Biochemist: The target is a Micrococcales protein, or possibly one domain of it, annotated as containing a putative type VII secretion signal domain. The site runs along its helices and takes in a few loops.

The target sequence is: MTAGGDPEAIRQHARRLRATAEEVARTGDRVRAGSGVEWVGVAADRYRERLAEHAQRVAAARDELLGTAAALERLADELEARQAAIRRAMQFVEDRLDDARRTVGRLGDLADDVLSGAERAARDAARGVLGTVAGGLPTPGSPDWSSVADRIGRIG

Our starting minibinder, 65 residues long, is: DFDDDEEFRERAKKIMNPLFKTFSNIFFTVIDDFEEMGFPFADFLKKLLEKEFKKLKKEYKSVMQ

Predicted starting complex, target first:
């Protein structure tokens, strides 16, 4: 999944909102500066009063853009952290499966009465680890990897 | 599986929706007043604000994808 699960795509939206906020701020500056001293009288005074009101509205729009950009940035950080946690879980599971396969390859064909108590425990733990994925591995990127990692972490 | 991707997309939409409602209300208020005033600077300022509002609509559509 590309667009909806890409933290950088979300951050790109936030950067564009921050750029828009900068342009909105410049527009507010032009509103304040564009009063023009060449305009005098009641009409010019009323115009300046309305521009001051609009400058406040433009400032509020800028603040809203910045707040939304910050919220999107936090969402991207959260998605990135979730994806990183899933990658760590996948690596952990993969390492434990490799260890379990080696242990079963070494000990799996030996009779219980030939093995020490520690060897029987190691073989049983390795079989338990392999059993957690007997139904297949989760889809890459799935949060189910974290559930598998948790189950494997309790073996032992 | 696909629930995680949809979750984050929906959360982004929820973040963007209030912005667009607030921004649209502010912009239409400002634009309507500039049209009523009829001053020379009003048309220029209206075009600048409309340009920025179009950028926001584009970003909103991108998030909604």
């Amino acid at each position: 999944m590309t667009a909806g699960g890409d933290p950088e795509a979300i951050r790109q939206h936030a950067r564009r909102l921050r750029a828009t906020a900068e342009e909105v701020a410049r527009t507010g500056d032009r509103v304040r500066a564009g009063s023009g001293v060449e305009w005098v009288g009641v009409a010019a005074d009323r115009y300046r009063e309305r521009l001051a009101e609009h400058a406040q509205r433009v400032a509020a729009a800028r603040d809203e853009l910045l707040g939304t950009a910050a919220a999107l940035e936090r969402l991207a950080d959260e998605l990135e952290a979730r994806q990183a946690a899933i990658r760590r879980a996948m690596q952990f599971v993969e390492d434990r499966l490799d260890d379990a396969r080696r242990t079963v390859g070494r000990l799996g064909d030996l009779a219980d009465d030939v093995l020490s108590g520690a060897e029987r425990a190691a073989r049983d733990a390795a079989r338990g680890v392999l059993g957690t994925v007997a139904g297949g591995l989760p889809t890459p990127g799935s949060p189910d990897w974290s559930s598998v990692a948790d189950r494997i972490g309790r073996i032992g | 599986d696909f629930d995680d991707d949809e979750e984050f997309r929906e959360r982004a939409k929820k973040i963007m929706n209030p912005l667009f409602k607030t921004f649209s209300n502010i912009f239409f208020t400002v634009i309507d007043d500039f049209e009523e005033m009829g001053f020379p600077f009003a048309d220029f300022l209206k075009k600048l604000l409309e340009k920025e509002f179009k950028k926001l609509k584009k970003e909103y559509k991108s998030v909604m994808q």

Structural biologist: Every structure and binding outcome here is a model prediction, not an experimental finding. The binder has two helices. The first runs from target Arg82 past Leu75 and Leu65 to Arg50, and the second returns past target Arg30 to His13.

Biochemist: Does the D5Y+F8Y+L48D variant hold on to the target more tightly?

Structural biologist: Much more tightly, the model suggests, so it becomes the baseline. Binder Asp5 only grazes the target, whereas Tyr5 rests on target Leu79 and hydrogen-bonds to the Gly141 backbone. Binder Tyr8 keeps the phenylalanine's partners, including target Leu75 and Leu79. On the second helix, Asp48 replaces a scarcely engaged leucine and forms a salt bridge with target Arg30. Any of these may contribute.

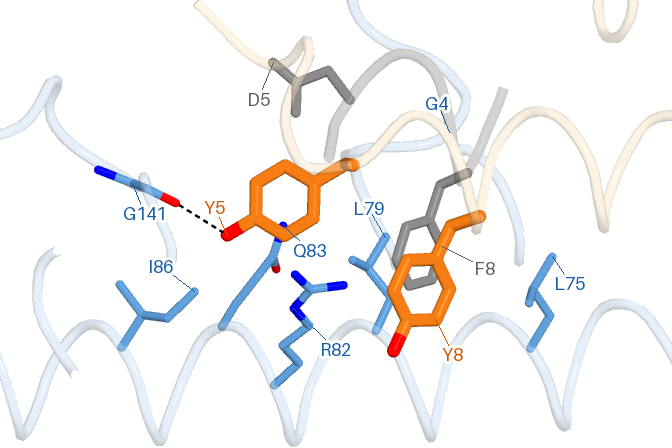
F8Y and D5Y near target Leu75, Leu79, Arg82 and Gly141, with old side chains gray, new ones orange and target residues blue. Throughout, dashed lines are the polar contacts of just the one model drawn; some don't hold up in repeat predictions, and the text doesn't count them.

Biochemist: Does E52L+K54E outperform that baseline?

Structural biologist: Yes, it is predicted to, and both edits carry forward. Binder Glu52 sits uncomfortably near target Glu23. Leucine touches the same Glu23 and Val24 without the like charge, which plausibly helps. Binder position 54 has no lasting contact either way, though its effect isn't isolated. Binder Tyr5 also leaves target Leu79.

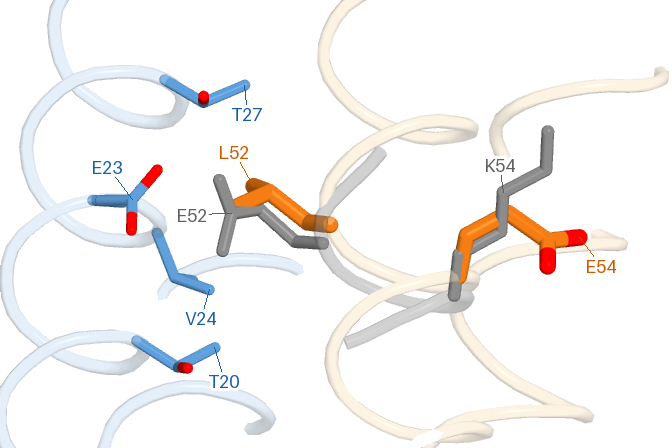
E52L and K54E, with target Thr20, Glu23, Val24 and Thr27.

Biochemist: Is Y8R+E36L+L45F predicted to bind more strongly?

Structural biologist: No, more weakly. Binder Arg8 reaches target Gly5 and Leu79 but gives up the ring's contacts with Leu75, Glu78 and Arg82. Binder Leu36 cannot keep the glutamate's salt bridge to target Arg50, while Phe45 has the same partners as the leucine. Either loss could matter.

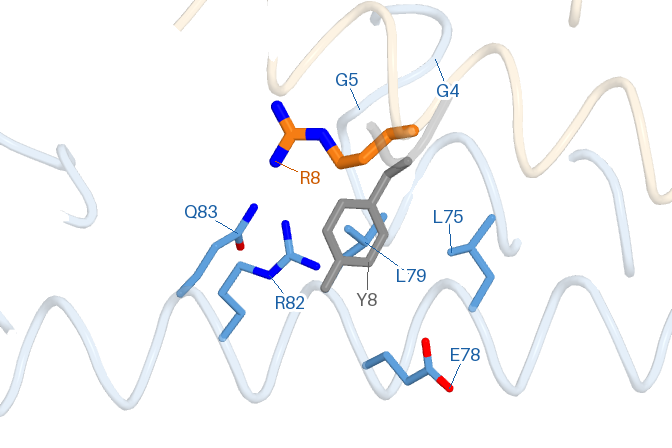
Y8R beside target Leu75, Glu78, Leu79 and Arg82.

Biochemist: Consider E7N+F39M. Does it raise, lower or preserve binding?

Structural biologist: It roughly preserves predicted binding, so the baseline stays. Binder Asn7 drops the salt bridge to target Arg82, as does neighboring Asp4. In the binder's loop, Met39 keeps the phenylalanine's contact with target Trp39 and adds Tyr47. Either those bridges are worth little or the changes offset each other.

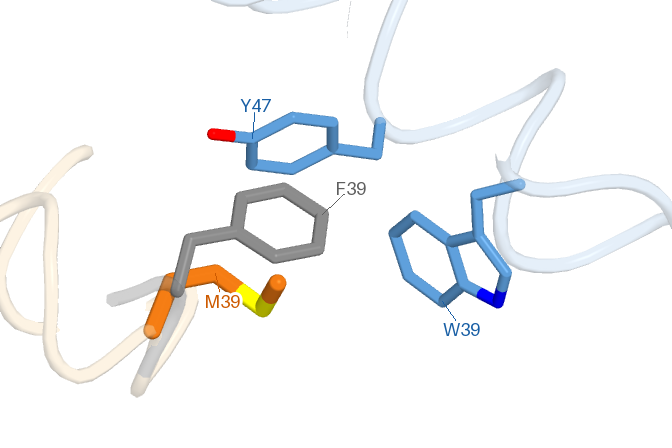
F39M beside target Trp39 and Tyr47.

Biochemist: Does Y5D+L19G+P40K grip more tightly?

Structural biologist: Seemingly not; its modelled grip loosens. Binder Leu19 nestles among target Leu17, Glu64, Leu65 and Thr68, and glycine leaves that space empty while tending to destabilize a helix. Binder Lys40 loses the proline's contact with target Trp39. Binder Asp5 stays against target Gly4 and Gly5 and adds a backbone hydrogen bond, so I suspect the other edits more.

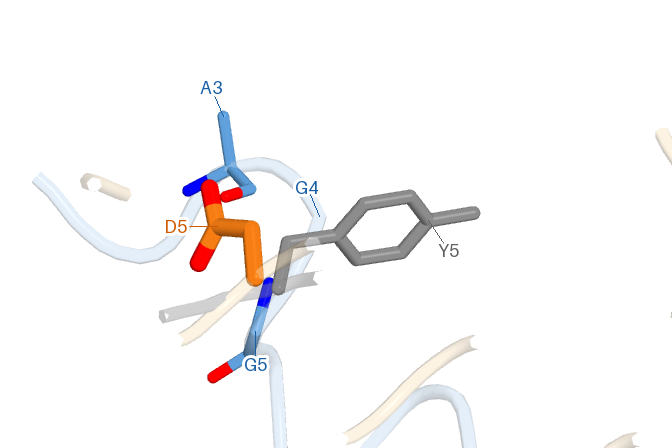
Y5D beside target Ala3, Gly4 and Gly5.

Biochemist: Does Y8A+L45H outperform the baseline?

Structural biologist: No, it is predicted to underperform badly. Binder Ala8 is too short to cover target Leu75, Glu78 and Arg82 as tyrosine does. Binder His45 still meets target Arg30 and Val31, but puts a polar ring where leucine offers a greasy surface. Both changes probably reduce hydrophobic burial.

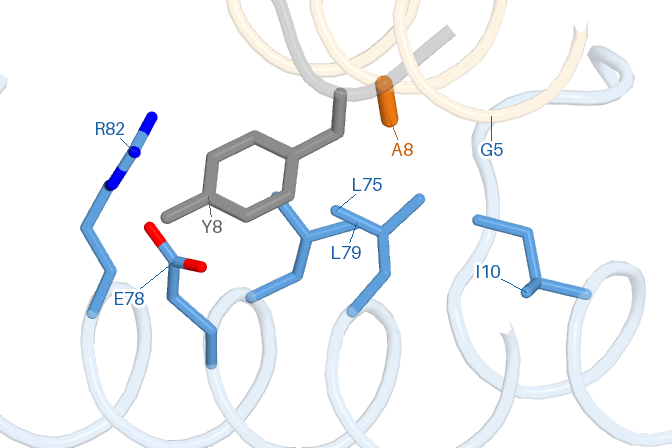
Y8A with target Gly5, Leu75, Glu78, Leu79 and Arg82.

Biochemist: Is F23Y+D33N+S62H expected to bind more strongly?

Structural biologist: No, far more weakly, and the model finds no reliable placement, so the new contacts are unknown. In the baseline, binder Phe23 lies against target Val24, Ala61 and Leu65, where a hydroxyl might be unwelcome. Binder Asp33 pairs with target Arg50 through a charge asparagine lacks, and Ser62 merely brushes target His13. The cause remains uncertain.

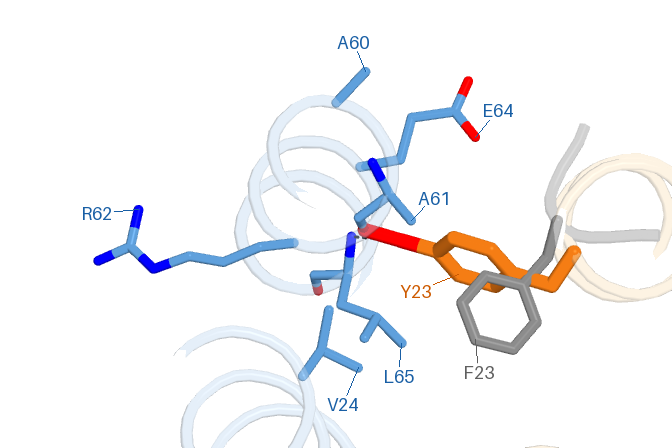
F23Y with target Val24, Ala61, Glu64 and Leu65.

Biochemist: Consider E7I+D33S+V63S. Which way does binding move?

Structural biologist: Sharply down, in the prediction. Binder Ser33 hydrogen-bonds to target Arg50 and His54 but cannot reproduce the aspartate's salt bridge. Binder Ile7 loses the bridge to target Arg82, and Ser63 largely releases target His13, which valine leans on. Since the E7N variant tolerates losing its bridge, positions 33 and 63 are likelier suspects.

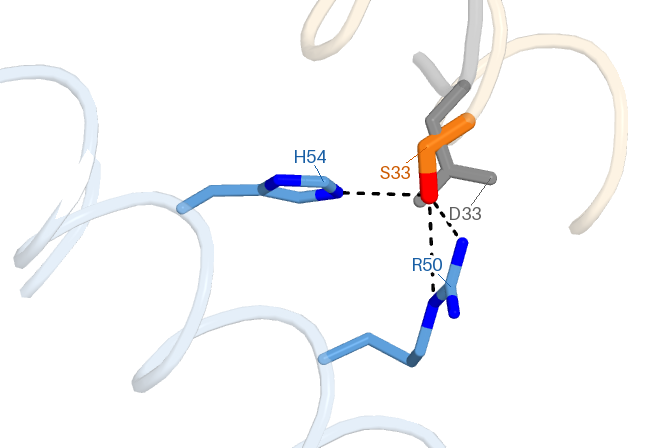
D33S beside target Arg50 and His54.

Biochemist: Does I15F+F27L+L52M hold on more tightly?

Structural biologist: Seemingly not; the computed hold weakens. Binder Ile15 fits against target Ala71, Leu72 and Leu75, but phenylalanine keeps only Ala71, suggesting a poor shape match. Binder Leu27 loses the ring's contacts with target Val24 and Ala61. Binder Met52 adds target Thr27, apparently without compensating.

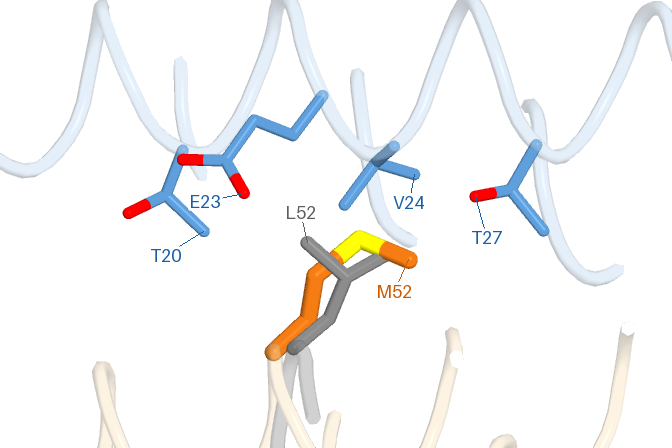
L52M with target Thr20, Glu23, Val24 and Thr27.

Biochemist: Does L19I+M37Q outperform the baseline?

Structural biologist: No, it underperforms in the model. Binder Ile19 keeps target Leu17, Leu65 and Thr68 but loses Glu64. Binder Met37 lies across target Tyr47, Arg50 and Leu51, whereas polar glutamine just skims Arg50. That looks like the larger loss, though the edits aren't separated.

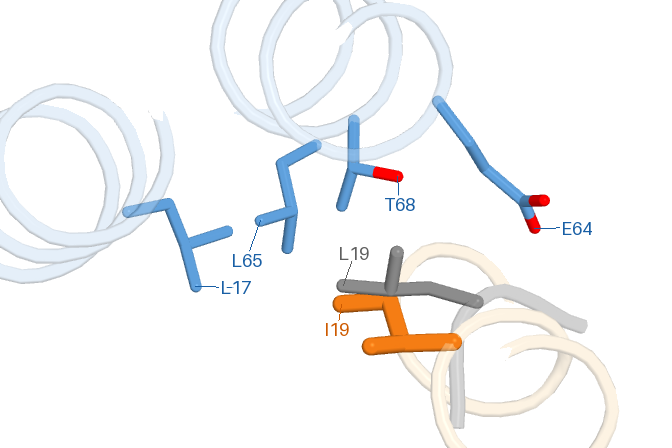
L19I among target Leu17, Glu64, Leu65 and Thr68.

Biochemist: Is A12Q+G38L+E59F predicted to bind more strongly?

Structural biologist: No, much more weakly. Binder Phe59 lies against target His13, Arg16 and Leu17, but forfeits the glutamate's hydrogen bond to His13 and salt bridge to Arg16. Binder Gln12 reaches target Ile10 and Leu72, which alanine hardly does. Binder position 38 stays clear of the target, yet replacing its glycine may strain the loop, and nearby Phe34 and Met37 both shed contacts.

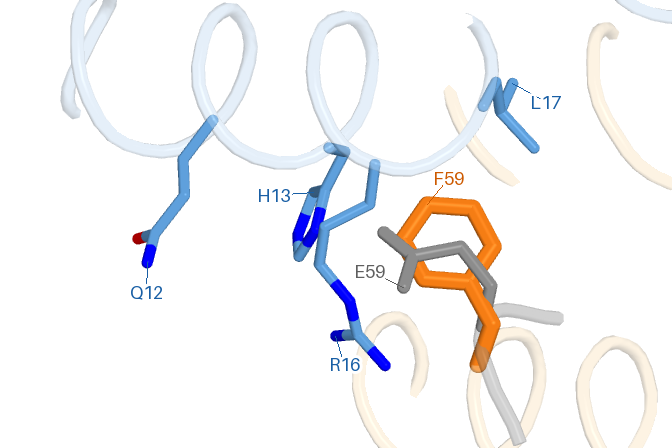
E59F beside target Gln12, His13, Arg16 and Leu17.

Biochemist: Consider F39I+D48A+E59D. Is binding raised, lowered or preserved?

Structural biologist: Predicted binding falls steeply, and the binder shifts position. Its Ala48 loses the salt bridge to target Arg30, and Ile39 trades target Trp39 for Tyr47. Binder Asp59 keeps the charge but loses its bonds to target His13 and Arg16, perhaps because it is shorter. The shift makes blame harder to assign.

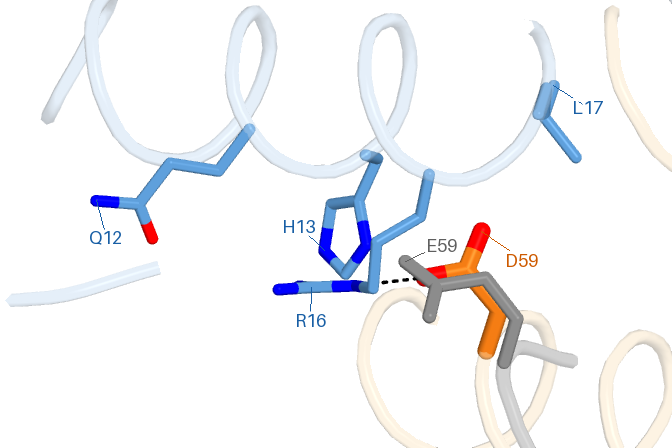
E59D beside target Gln12, His13, Arg16 and Leu17.

Biochemist: Does the D4Y variant hold the target more tightly?

Structural biologist: Seemingly yes, by the prediction, and it becomes the baseline. Binder Asp4 forms a salt bridge with target Arg82, whereas tyrosine spreads across Leu79, Arg82, Gln83, Ile86 and Pro143. Binder Phe2 also picks up target Thr139. This edit comes alone, so the credit is its own: covering that partly hydrophobic patch seems worth more than the charge pair.

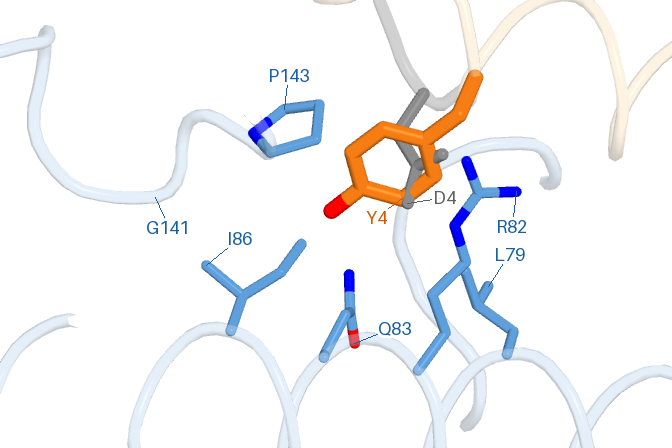
D4Y among target Leu79, Arg82, Gln83, Ile86 and Pro143.

Biochemist: Does F2Y+F34I+S62V outperform it?

Structural biologist: No, it is predicted to fall far short. Binder Phe34 reaches target Val31, Leu51 and His54, and the smaller isoleucine holds none of them, probably the main cost. Binder Tyr2 stays on the target loop, losing Thr139 but making a backbone hydrogen bond with Pro140. Binder Val62 settles against target His13 more than serine does.

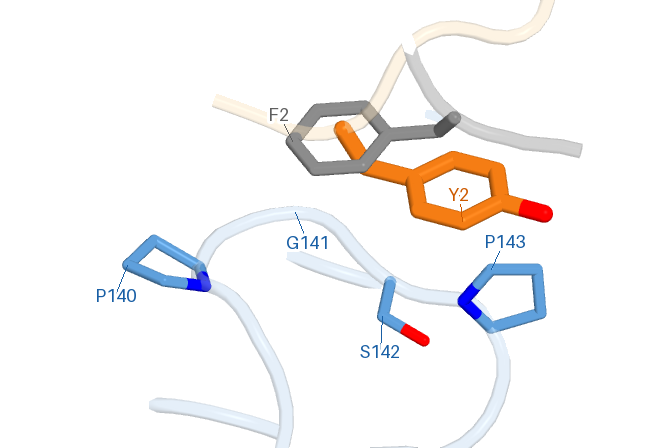
F2Y beside target Pro140, Gly141, Ser142 and Pro143, with the old binder laid onto the new pose.

Biochemist: Is F23L+N25K+F44K expected to bind more strongly?

Structural biologist: Yes, it appears to, and these edits join the baseline. Binder Leu23 keeps target Ala61 and Leu65 while swapping Val24 for Glu64, and binder Phe41 gains target Leu51. Binder position 25 stays out of contact, and Lys44 replaces a marginal phenylalanine with a like charge near target Arg30. These contacts don't clearly explain the gain.

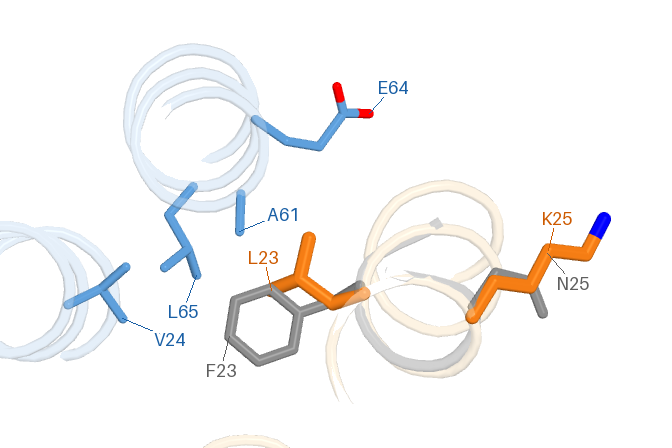
F23L and N25K, with target Val24, Ala61, Glu64 and Leu65.

Biochemist: Consider Y5Q+F34S+E59F. What happens to binding?

Structural biologist: The model lowers it greatly. Binder Ser34 abandons target Val31 and Leu51 and scarcely meets His54. Binder Phe59 again lacks the polar bonds to target His13 and Arg16, while Gln5 keeps the tyrosine's contacts with target Gly4 and Gly5. Losses at positions 34 and 59 each echo an earlier setback.

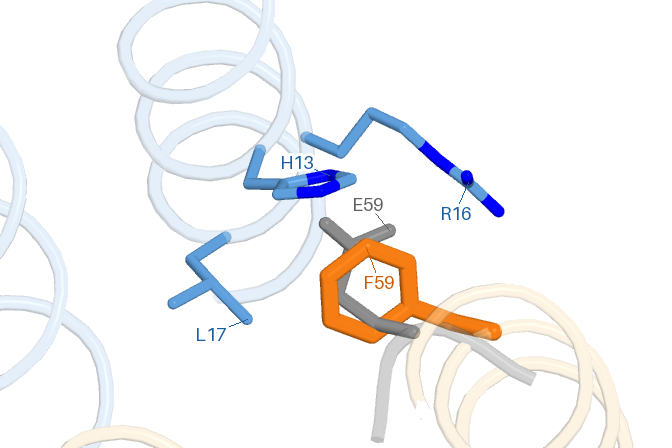
E59F with target His13, Arg16 and Leu17.

Biochemist: Does Y8W+I26Y+E59N grip more tightly?

Structural biologist: Seemingly not; its predicted grip is far looser. Binder Trp8 keeps most of the tyrosine's partners but loses target Gly4 and a hydrogen bond to Glu78, and may crowd binder Tyr4, which leaves target Leu79 and Gln83. Binder Tyr26 trades target Arg57 for Ala60. Binder Asn59 still touches target Arg16, without the salt bridge or the bond to His13.

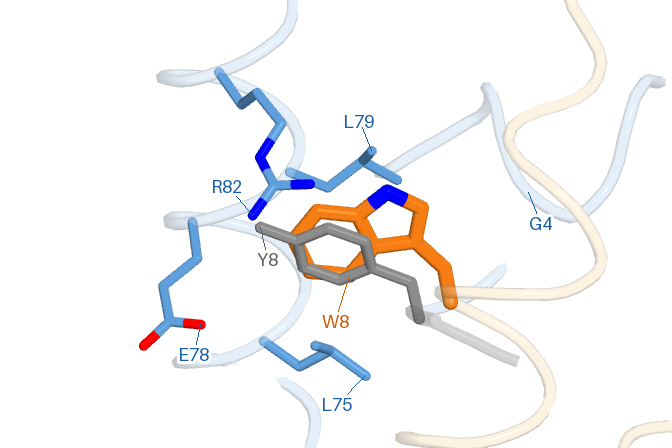
Y8W among target Gly4, Leu75, Glu78, Leu79 and Arg82.

Biochemist: Does Y5Q+Y8E+I26L outperform the baseline?

Structural biologist: No, it is computed to underperform. Binder Glu8 loses target Leu75, Glu78 and Arg82, and Gln5 makes no lasting contact. Binder Tyr4 again slips from target Leu79 and Gln83, hinting that the tyrosines support one another. Binder Leu26 keeps the isoleucine's partners and adds target Ala60.

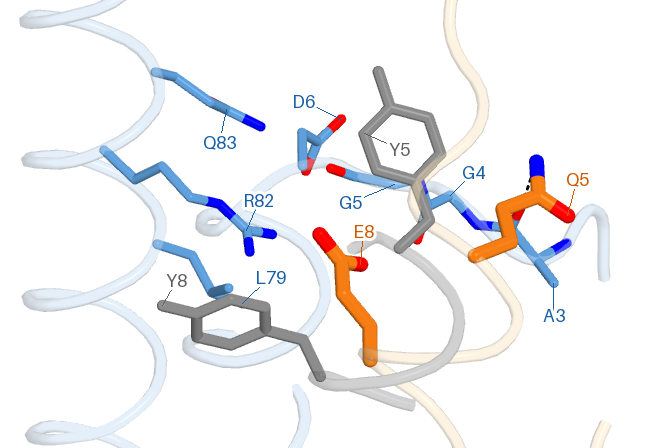
Y8E and Y5Q with target Gly4, Gly5, Leu79 and Arg82.

Biochemist: Is I26A+D33L+M37Q predicted to bind more strongly?

Structural biologist: No, far more weakly. Binder Leu33 can form neither the salt bridge to target Arg50 nor the hydrogen bond to His54. Binder Gln37 keeps target Tyr47 but loses Arg50, and the small Ala26 no longer reaches target Ala61. Together they seem to loosen this stretch of helix.

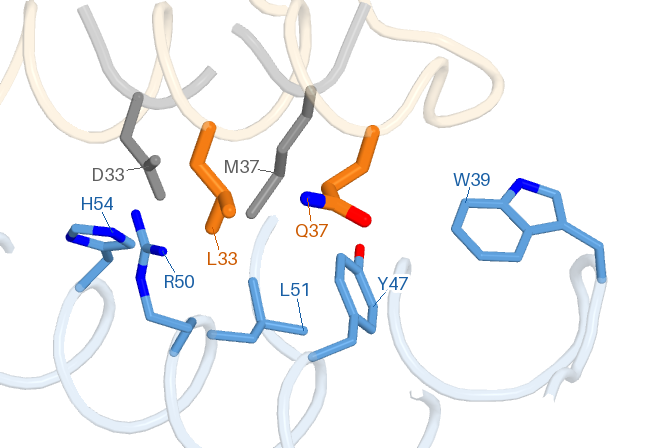
D33L and M37Q with target Tyr47, Arg50, Leu51 and His54.

Biochemist: Which design is best overall?

Structural biologist: The one carrying D4Y+D5Y+F8Y+F23L+N25K+F44K+L48D+E52L+K54E. It is predicted to bind far better than the starting design, with a confidently modelled interface.

Its sequence is: DFDYYEEYRERAKKIMNPLFKTLSKIFFTVIDDFEEMGFPFADKLKKDLEKLFEKLKKEYKSVMQ

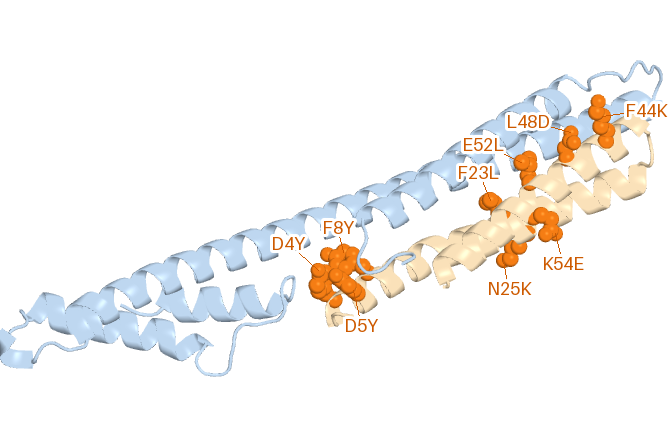
The whole final complex, with the target pale blue, the binder pale orange and side chains that differ from the start as orange spheres.

Biochemist: So what does this target want from a binder?

Structural biologist: The predictions favor aromatic cover at one end, with binder Tyr4 and Tyr8 over the patch around target Leu75, Leu79 and Ile86. Along the first helix they favor well-fitted hydrophobic side chains: binder Ile15, Leu19 and Leu23 against target Leu72 and Leu65, then Phe34 and Met37 near target Leu51 and Tyr47. Acids suit particular spots, with binder Asp33 facing target Arg50 and His54, Asp48 facing Arg30, and the longer Glu59 facing His13 and Arg16.

They disfavor an acid at binder position 52, beside target Glu23, along with small or charged residues at position 8, smaller ones at 34, glutamine at 37, and replacing Asp33 or Glu59. Only D4Y is tested alone, so the other preferences are inferences from combined edits.